# Side-chain replacements in a minibinder against a DUF6514 family protein

The target was a DUF6514 family protein from an uncultured Agathobaculum species, possibly a single domain of it. The site spanned several β-strands, nearby loops and one side of a helix, and the binder, an 87-residue miniprotein, met it mainly with its third and fourth helices. Everything said here about structures and binding came from computational prediction, not measurement.

Target sequence: MAQYFYYPVPQKLILQEEETEYVSYGISVFQILEGSAREIHLVSDVSLDRDFVFTLAHRCTVKQLAPVHLLDVILDTLY

Starting binder: QKRIEEFAKALSEYIDDAFENGEKVSKKAFLKAVGKALSEEQQRKARRIAEVIISAVRAYIEFMDEEDRAKLKAYLQEFAEDYLFNQ

Computed backbone of the complex, before any changes:
């Protein structure tokens, strides 16, 4: 039985007009199987709010969200 | 319970080493430190934990903000302990 671990990942992004760097957080997914652990999915640029993304990723892990639904969950939570 | 505390100490040291040394951190040292008290299944889980930790820490190494480091460390500790002892 596959098990999933969701965790936030920071990213440096650039405001195009100002060439200013800023940090945004995405969510990455490990799939954990009998013989391996592998990153299988990443949604970039979820939010600038660190605590929000940590809380969301933790909830996805606790509920064992299927990775195919990650984007939908992110969009529903943001909006 | 005492076994969980010993694992937590070794895990904390491994995560700190991963932040300091990146991919050069010694998985063998971590696995040896948690070693013989664990069943074969728990040893397999510990190896997977070590892989998850290195990958996650690598994403944060360029962002050595102490708050990010502390939050990720706590997050990884909770995951590892749940995965090893509550699964």
């Amino acid at each position: 039985m596959a098990q999933y671990f969701y965790y936030p990942v920071p990213q440096k992004l650039i405001l195009q007009e100002e060439e200013t760097e800023y940090v945004s957080y995405g969510i990455s997914v490990f799939q954990i199987l009998e013989g391996s652990a592998r990153e299988i999915h990443l949604v970039s640029d979820v939010s600038l709010d660190r605590d929000f993304v940590f809380t969301l990723a933790h909830r996805c892990t606790v509920k064992q969200l299927a990775p195919v639904h990650l984007l939908d969950v992110i969009l529903d939570t943001l909006y | 319970q005492k076994r969980i505390e010993e694992f937590a100490k070794a895990l904390s040291e491994y995560i700190d080493d991963a932040f300091e040394n990146g991919e050069k951190v010694s998985k063998k040292a971590f696995l040896k430190a948690v070693g013989k008290a664990l069943s074969e299944e728990q040893q397999r889980k510990a190896r997977r934990i070590a892989e998850v930790i290195i990958s996650a820490v690598r994403a944060y190494i360029e962002f050595m903000d102490e708050e990010d480091r502390a939050k990720l460390k706590a997050y990884l500790q909770e995951f590892a302990e749940d995965y090893l002892f509550n699964q």

Each trial made one replacement in the best design so far and was compared with that design.

## Trial 1: Tyr75→Phe

The binder was altered by Tyr75→Phe, and its predicted grip on the target loosened greatly. In helix 4, Tyr75 had nestled between the target's Phe5–Pro8 strand and its helical residues Phe54, Ala57 and His58, hydrogen bonding to the backbone of Tyr6, Ala57 and His58. With phenylalanine, no reliable bound arrangement emerged. Only the hydroxyl was missing, so its hydrogen bonding probably anchored the ring. Tyrosine stayed.

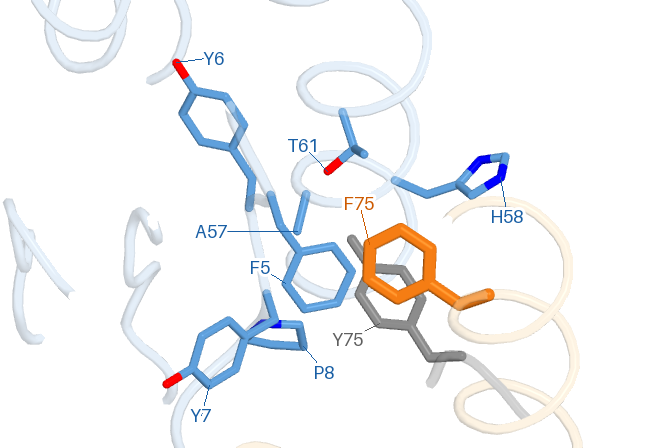
Binder Tyr75→Phe near target Phe5–Pro8, Ala57 and His58, with the old side chain gray, the new one orange and target residues blue. Only one of the repeated predictions is pictured each time, with dashes for its possible hydrogen bonds; only those that persist from model to model count as bonds in the text.

## Trial 2: Val52→Ile

Val52→Ile appeared to improve predicted binding greatly. From helix 3, valine had rested on target Phe5 and Phe30. Isoleucine kept these and also reached Ile32 and Ala37, suggesting that its extra carbon filled spare room in a hydrophobic patch. Contacts shifted at the binder's C-terminal end too, with Phe79 trading target Ile32 for Thr61. Ile52 was carried forward.

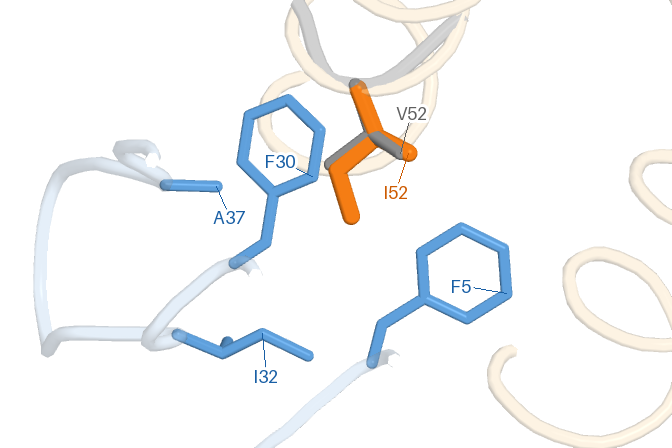
Binder Val52→Ile beside target Phe5, Phe30, Ile32 and Ala37.

## Trial 3: Tyr83→Glu

For Tyr83→Glu, the prediction was a far weaker binder. Tyr83, late in helix 4, had covered target Ala2 and Ile32, whereas the glutamate variant could not be placed on the target with confidence. A charged carboxylate was probably a poor substitute for a broad ring over nonpolar surface. Tyrosine was retained.

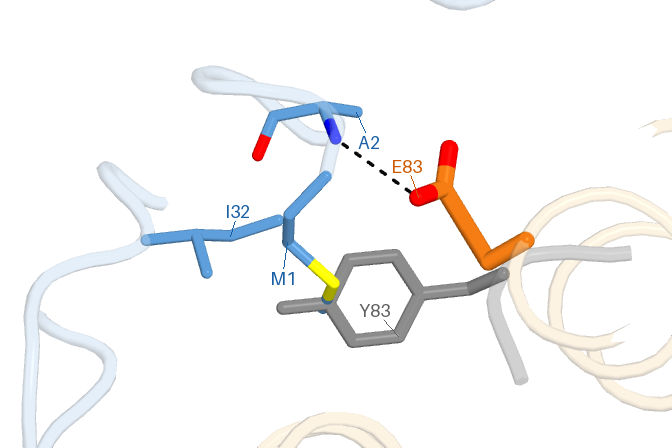
Binder Tyr83→Glu near target Met1, Ala2 and Ile32.

## Trial 4: Ala59→Glu

With Ala59→Glu, the binder was expected to bind much worse. The helix 3 alanine had touched target Val9. Glutamate kept that contact and hydrogen bonded to target Tyr7, but brought its negative charge close to target Glu39. Repulsion plausibly outweighed the new bond, and binder Arg48 also lost hold of target Glu34. The replacement was dropped.

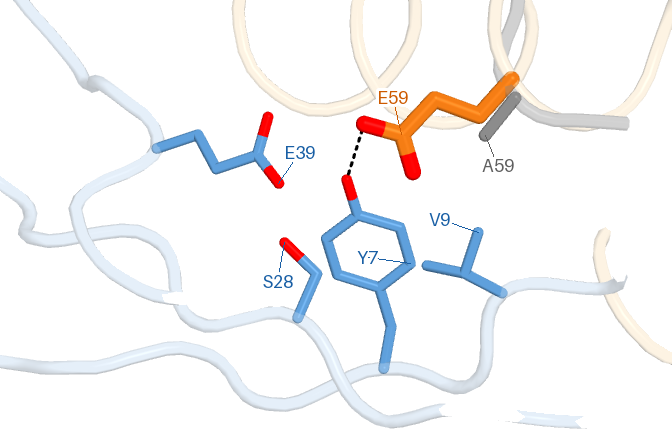
Binder Ala59→Glu near target Tyr7, Val9 and Glu39.

## Trial 5: Phe79→Val

Phe79→Val sharply loosened the modelled grip. The ring had extended from helix 4 to target Phe5 and Thr61, and without it no dependable complex was predicted. Valine is hydrophobic too, but was probably too short to span the gap, and its β-branching suits helices less well. Phenylalanine stayed.

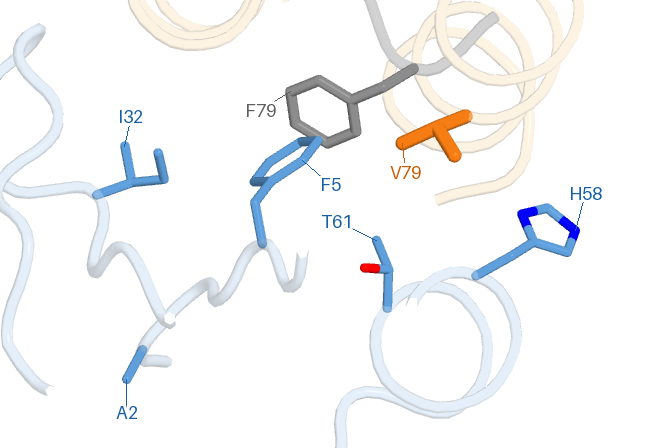
Binder Phe79→Val near target Phe5, Ile32 and Thr61.

## Trial 6: Glu67→Gln

Glu67→Gln seemed to have no effect on predicted binding. Near the start of helix 4, glutamate had formed a salt bridge with target Arg50. Glutamine lay against the same arginine and hydrogen bonded to it, so the charge looked dispensable. With nothing gained, Glu67 remained.

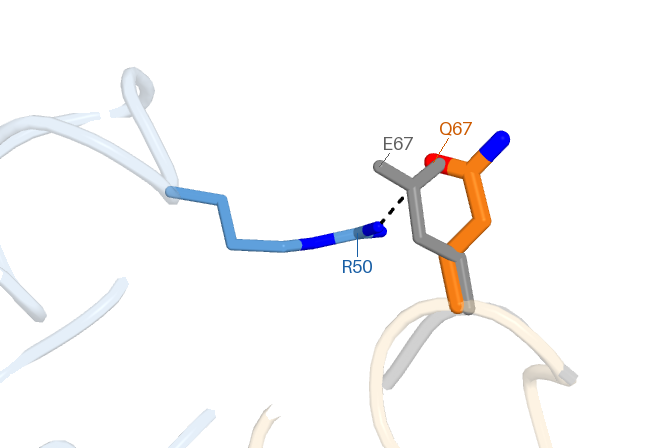
Binder Glu67→Gln beside target Arg50.

## Trial 7: Gln87→Asn

The Gln87→Asn variant was predicted to be a weaker binder. The C-terminal glutamine had lain against target Met1 and Ala2, hydrogen bonding to the Ala2 backbone. Asparagine, one methylene shorter, only grazed Ala2, and binder Phe79 lost target Thr61. The amide probably needed the longer reach, and glutamine was kept.

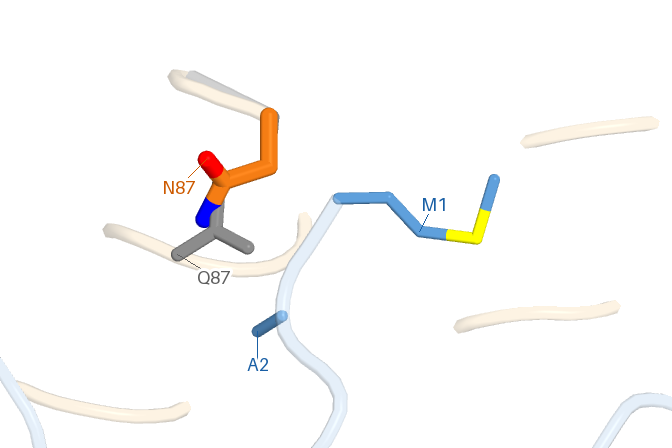
Binder Gln87→Asn near target Met1 and Ala2.

## Trial 8: Glu62→Met

Given Glu62→Met, the binder was expected to bind worse. Glu62 in helix 3 had only brushed target Lys12, and methionine found no lasting partner. Contacts around the distant binder residues Phe79, Tyr83 and Gln87 reshuffled, but none of this clearly explained the decline. Glutamate stayed.

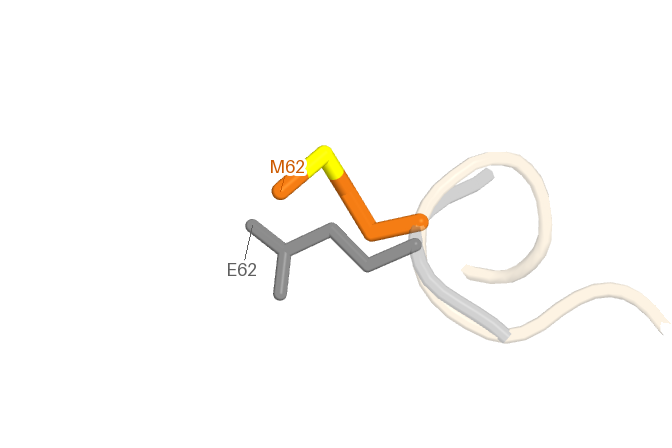
Binder Glu62→Met, with no target residue close enough to be drawn.

## Trial 9: Ala59→Arg

Ala59→Arg tightened the predicted grip. Arginine preserved alanine's contact with target Val9, leaned on Tyr7 and formed a salt bridge with Glu39. Glutamate had also reached Tyr7 and Val9 yet fared badly, so the sign of the charge facing Glu39 was the likeliest difference. Arg59 joined the best design so far.

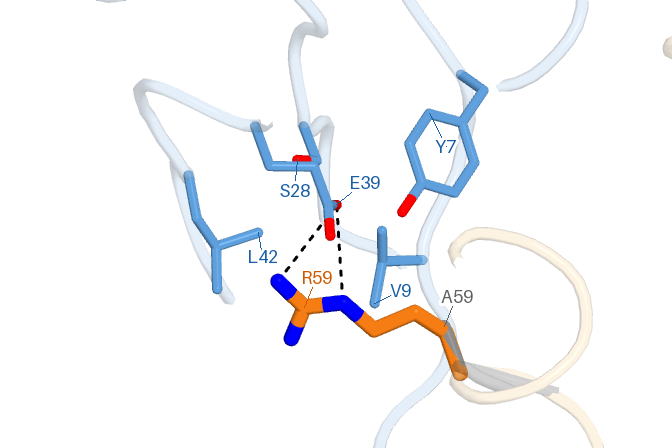
Binder Ala59→Arg near target Tyr7, Val9 and Glu39.

## Trial 10: Phe63→Gly

Phe63→Gly appeared to impair computed binding severely. In the loop between helices 3 and 4, phenylalanine had rested on target Lys12, which glycine hardly reached. Binder Arg59 also lost its packing on target Tyr7, as did binder Asp68 on target Arg50. Removing the side chain entirely may have unsettled the loop and its neighbors. Phenylalanine was retained.

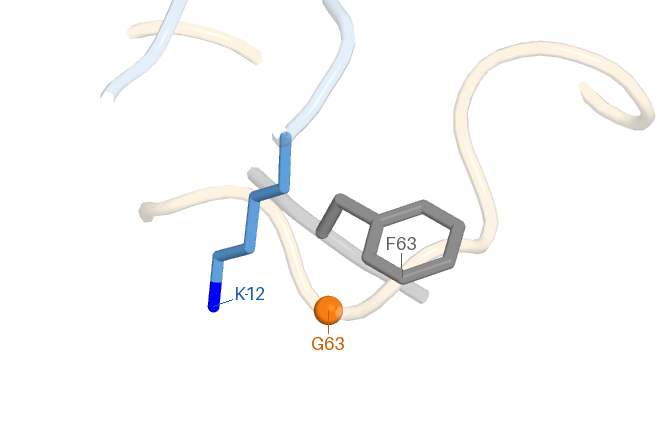
Binder Phe63→Gly beside target Lys12.

## Trial 11: Glu67→Asp

Glu67→Asp gave a binder predicted to be on par with the best design so far. The shorter acid lost the salt bridge and scarcely met target Arg50, and binder Asp65 lost its bridge to that arginine as well. These charge pairs apparently contributed little, perhaps because water competes well for such groups. The replacement was not adopted.

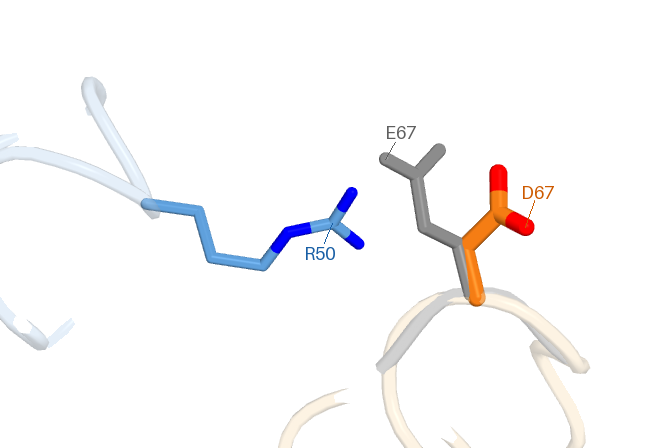
Binder Glu67→Asp beside target Arg50.

## Trial 12: Tyr60→Met

With Tyr60→Met, binding was expected to be far worse. The helix 3 tyrosine had packed against target Pro8 and Pro10 and hydrogen bonded to the Pro8 backbone. The methionine variant yielded no trustworthy placement. Aromatic rings stack well on proline, but ring and hydroxyl vanished together, so their roles could not be separated. Tyrosine stayed.

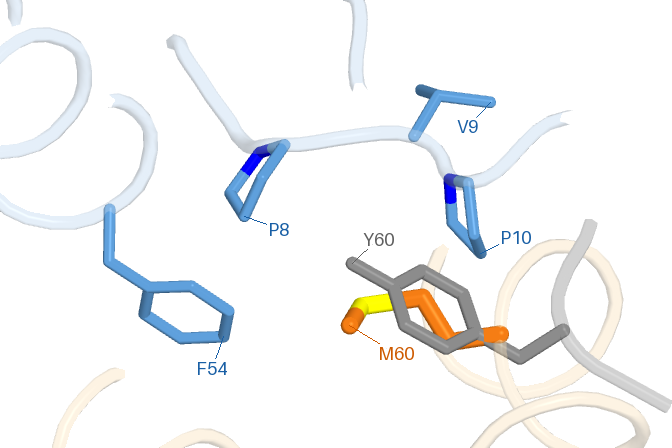
Binder Tyr60→Met near target Pro8, Val9, Pro10 and Phe54.

## Trial 13: Met64→Gly

Changing the binder by Met64→Gly strengthened its modelled hold. The loop methionine had no stable target partner, and glycine only skimmed target Pro10, so direct contact did not explain the gain. Binder Arg59 now hydrogen bonded to target Tyr7, binder Tyr60 packed against that ring, and backbone hydrogen bonds around binder Arg48 rearranged. Glycine may have eased the turn between the helices. Gly64 was carried forward.

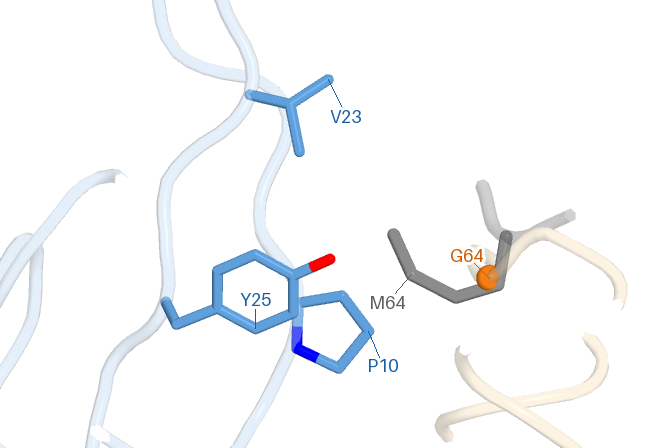
Binder Met64→Gly near target Pro10, Val23 and Tyr25.

## Trial 14: Phe63→Tyr

Phe63→Tyr appeared to leave predicted binding unchanged. In the Gly64 design, phenylalanine lay across target Pro10, Gln11, Lys12 and Val23. Tyrosine kept Pro10 and Lys12, and its hydroxyl found no partner. The other contacts seemed expendable, and Phe63 remained.

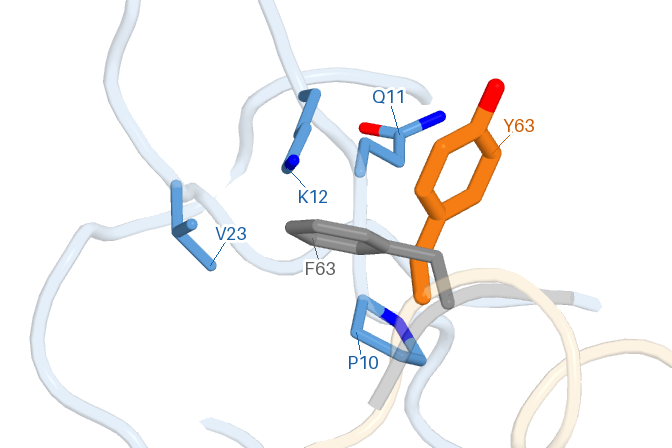
Binder Phe63→Tyr near target Pro10, Gln11, Lys12 and Val23.

## Trial 15: Lys71→Arg

Lys71→Arg was predicted to match the best design so far. Both side chains reached from helix 4 to form a salt bridge with target Asp51 and lie against Phe54, though arginine gave up the contact with target Arg50. Either long, positive residue seemed adequate, and lysine was kept.

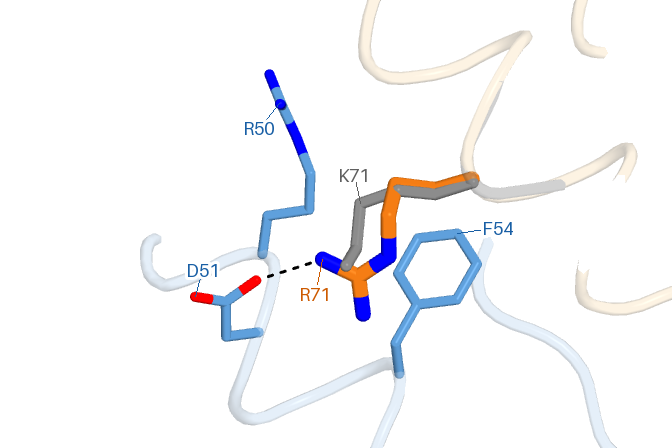
Binder Lys71→Arg near target Arg50, Asp51 and Phe54.

## Trial 16: Ile52→Leu

With Ile52→Leu, the binder was expected to bind equally well. Leucine met the same target residues: Phe5, Phe30, Ile32 and Ala37. Since both isomers reached further than valine, size probably mattered more than branching. Isoleucine stayed.

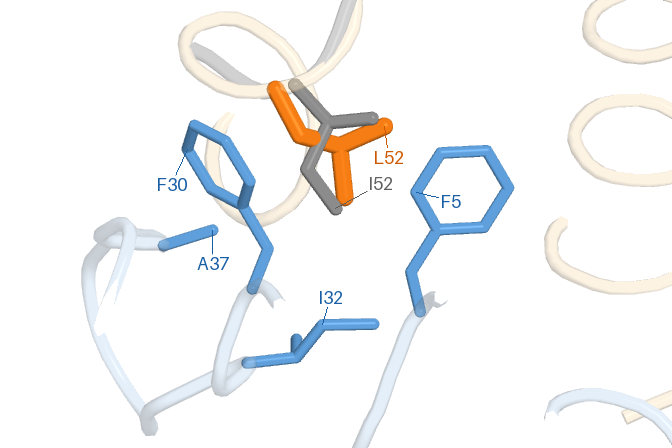
Binder Ile52→Leu beside target Phe5, Phe30, Ile32 and Ala37.

## Trial 17: Glu67→Lys

Glu67→Lys left the computed grip about as it was. Lysine still lay against target Arg50, now with like charges in place of a salt bridge, but it removed an acid from beside target Asp51. Together with glutamine and aspartate, this suggested a position largely indifferent to charge. Glu67 remained.

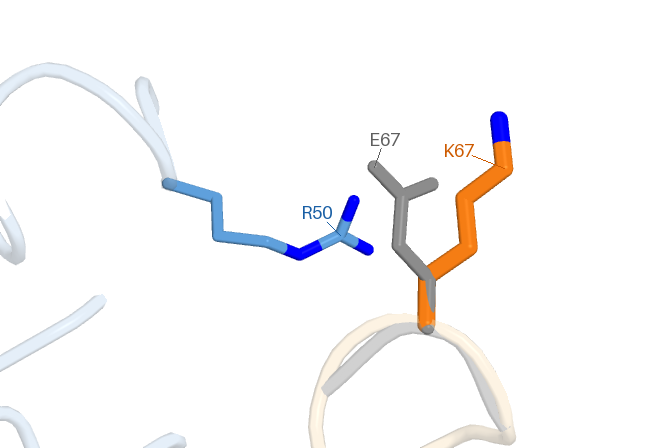
Binder Glu67→Lys beside target Arg50.

## Trial 18: Arg48→Lys

Arg48→Lys had no apparent effect on modelled binding. In helix 3, lysine lost arginine's hydrogen bond to the backbone of target Glu34, but still leaned on that residue and kept a backbone-to-backbone bond with target Ala37. The guanidinium group seemed unnecessary, though arginine was retained.

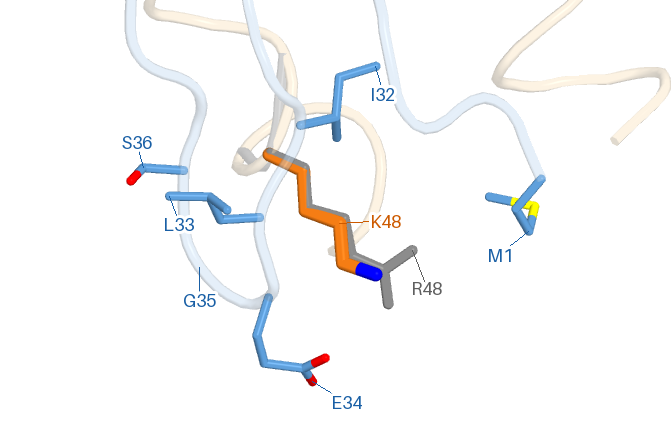
Binder Arg48→Lys near target Ile32, Leu33 and Glu34.

## Trial 19: Phe63→Asn

The prediction put Phe63→Asn level with the best design so far. Asparagine gave up target Gln11, Lys12 and Val23, but stayed on Pro10 and hydrogen bonded to its backbone, perhaps in compensation. A ring was therefore not essential here, at least beside Gly64, which had been absent when glycine was tried at 63. Phenylalanine stayed.

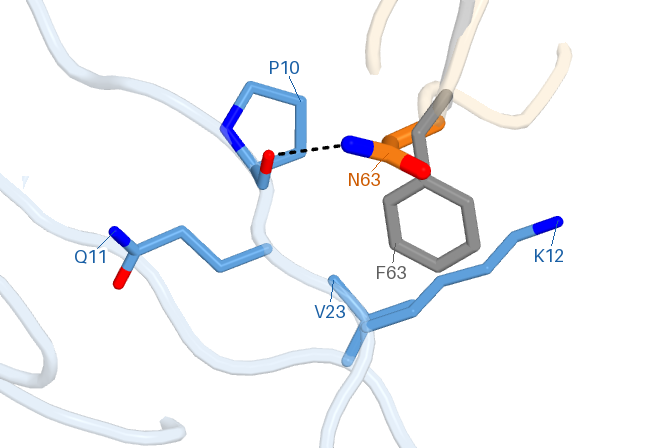
Binder Phe63→Asn near target Pro10, Gln11, Lys12 and Val23.

## The resulting design

The best design overall carried Val52→Ile, Ala59→Arg and Met64→Gly. Its interface was modelled with confidence, and it was predicted to bind far better than the starting binder.

Final binder: QKRIEEFAKALSEYIDDAFENGEKVSKKAFLKAVGKALSEEQQRKARRIAEIIISAVRRYIEFGDEEDRAKLKAYLQEFAEDYLFNQ

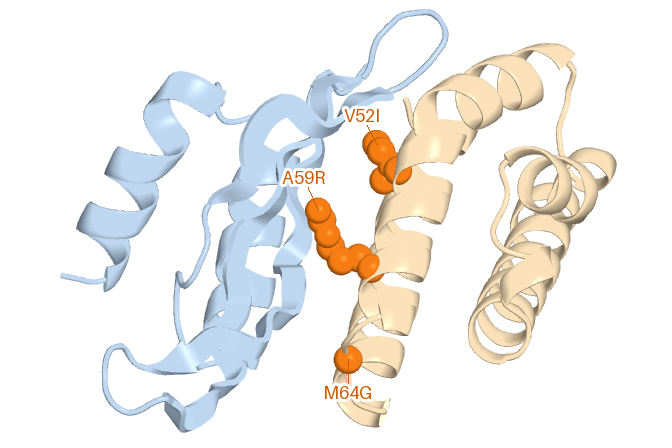
The whole final complex, with the target pale blue, the binder pale orange and side chains that differ from the start as orange spheres.

## What this target wants from a binder

The predictions favored an interface carried by binder aromatics: Tyr75 with its hydroxyl, between the target's strand and helix; Tyr60 on target Pro8 and Pro10; Phe79 on target Phe5; and Tyr83 over target Ala2 and Ile32. They also favored isoleucine or leucine at binder position 52 to fill the patch around target Phe30, arginine at 59 facing target Glu39, glycine at 64 in the loop, and glutamine's reach at 87.

Binder position 67 tolerated either charge, 48 and 71 accepted lysine or arginine, and 63 accepted phenylalanine, tyrosine or asparagine. The predictions argued against methionine at 62, glycine at 63, an acid beside target Glu39, and trimming or replacing the anchoring aromatics.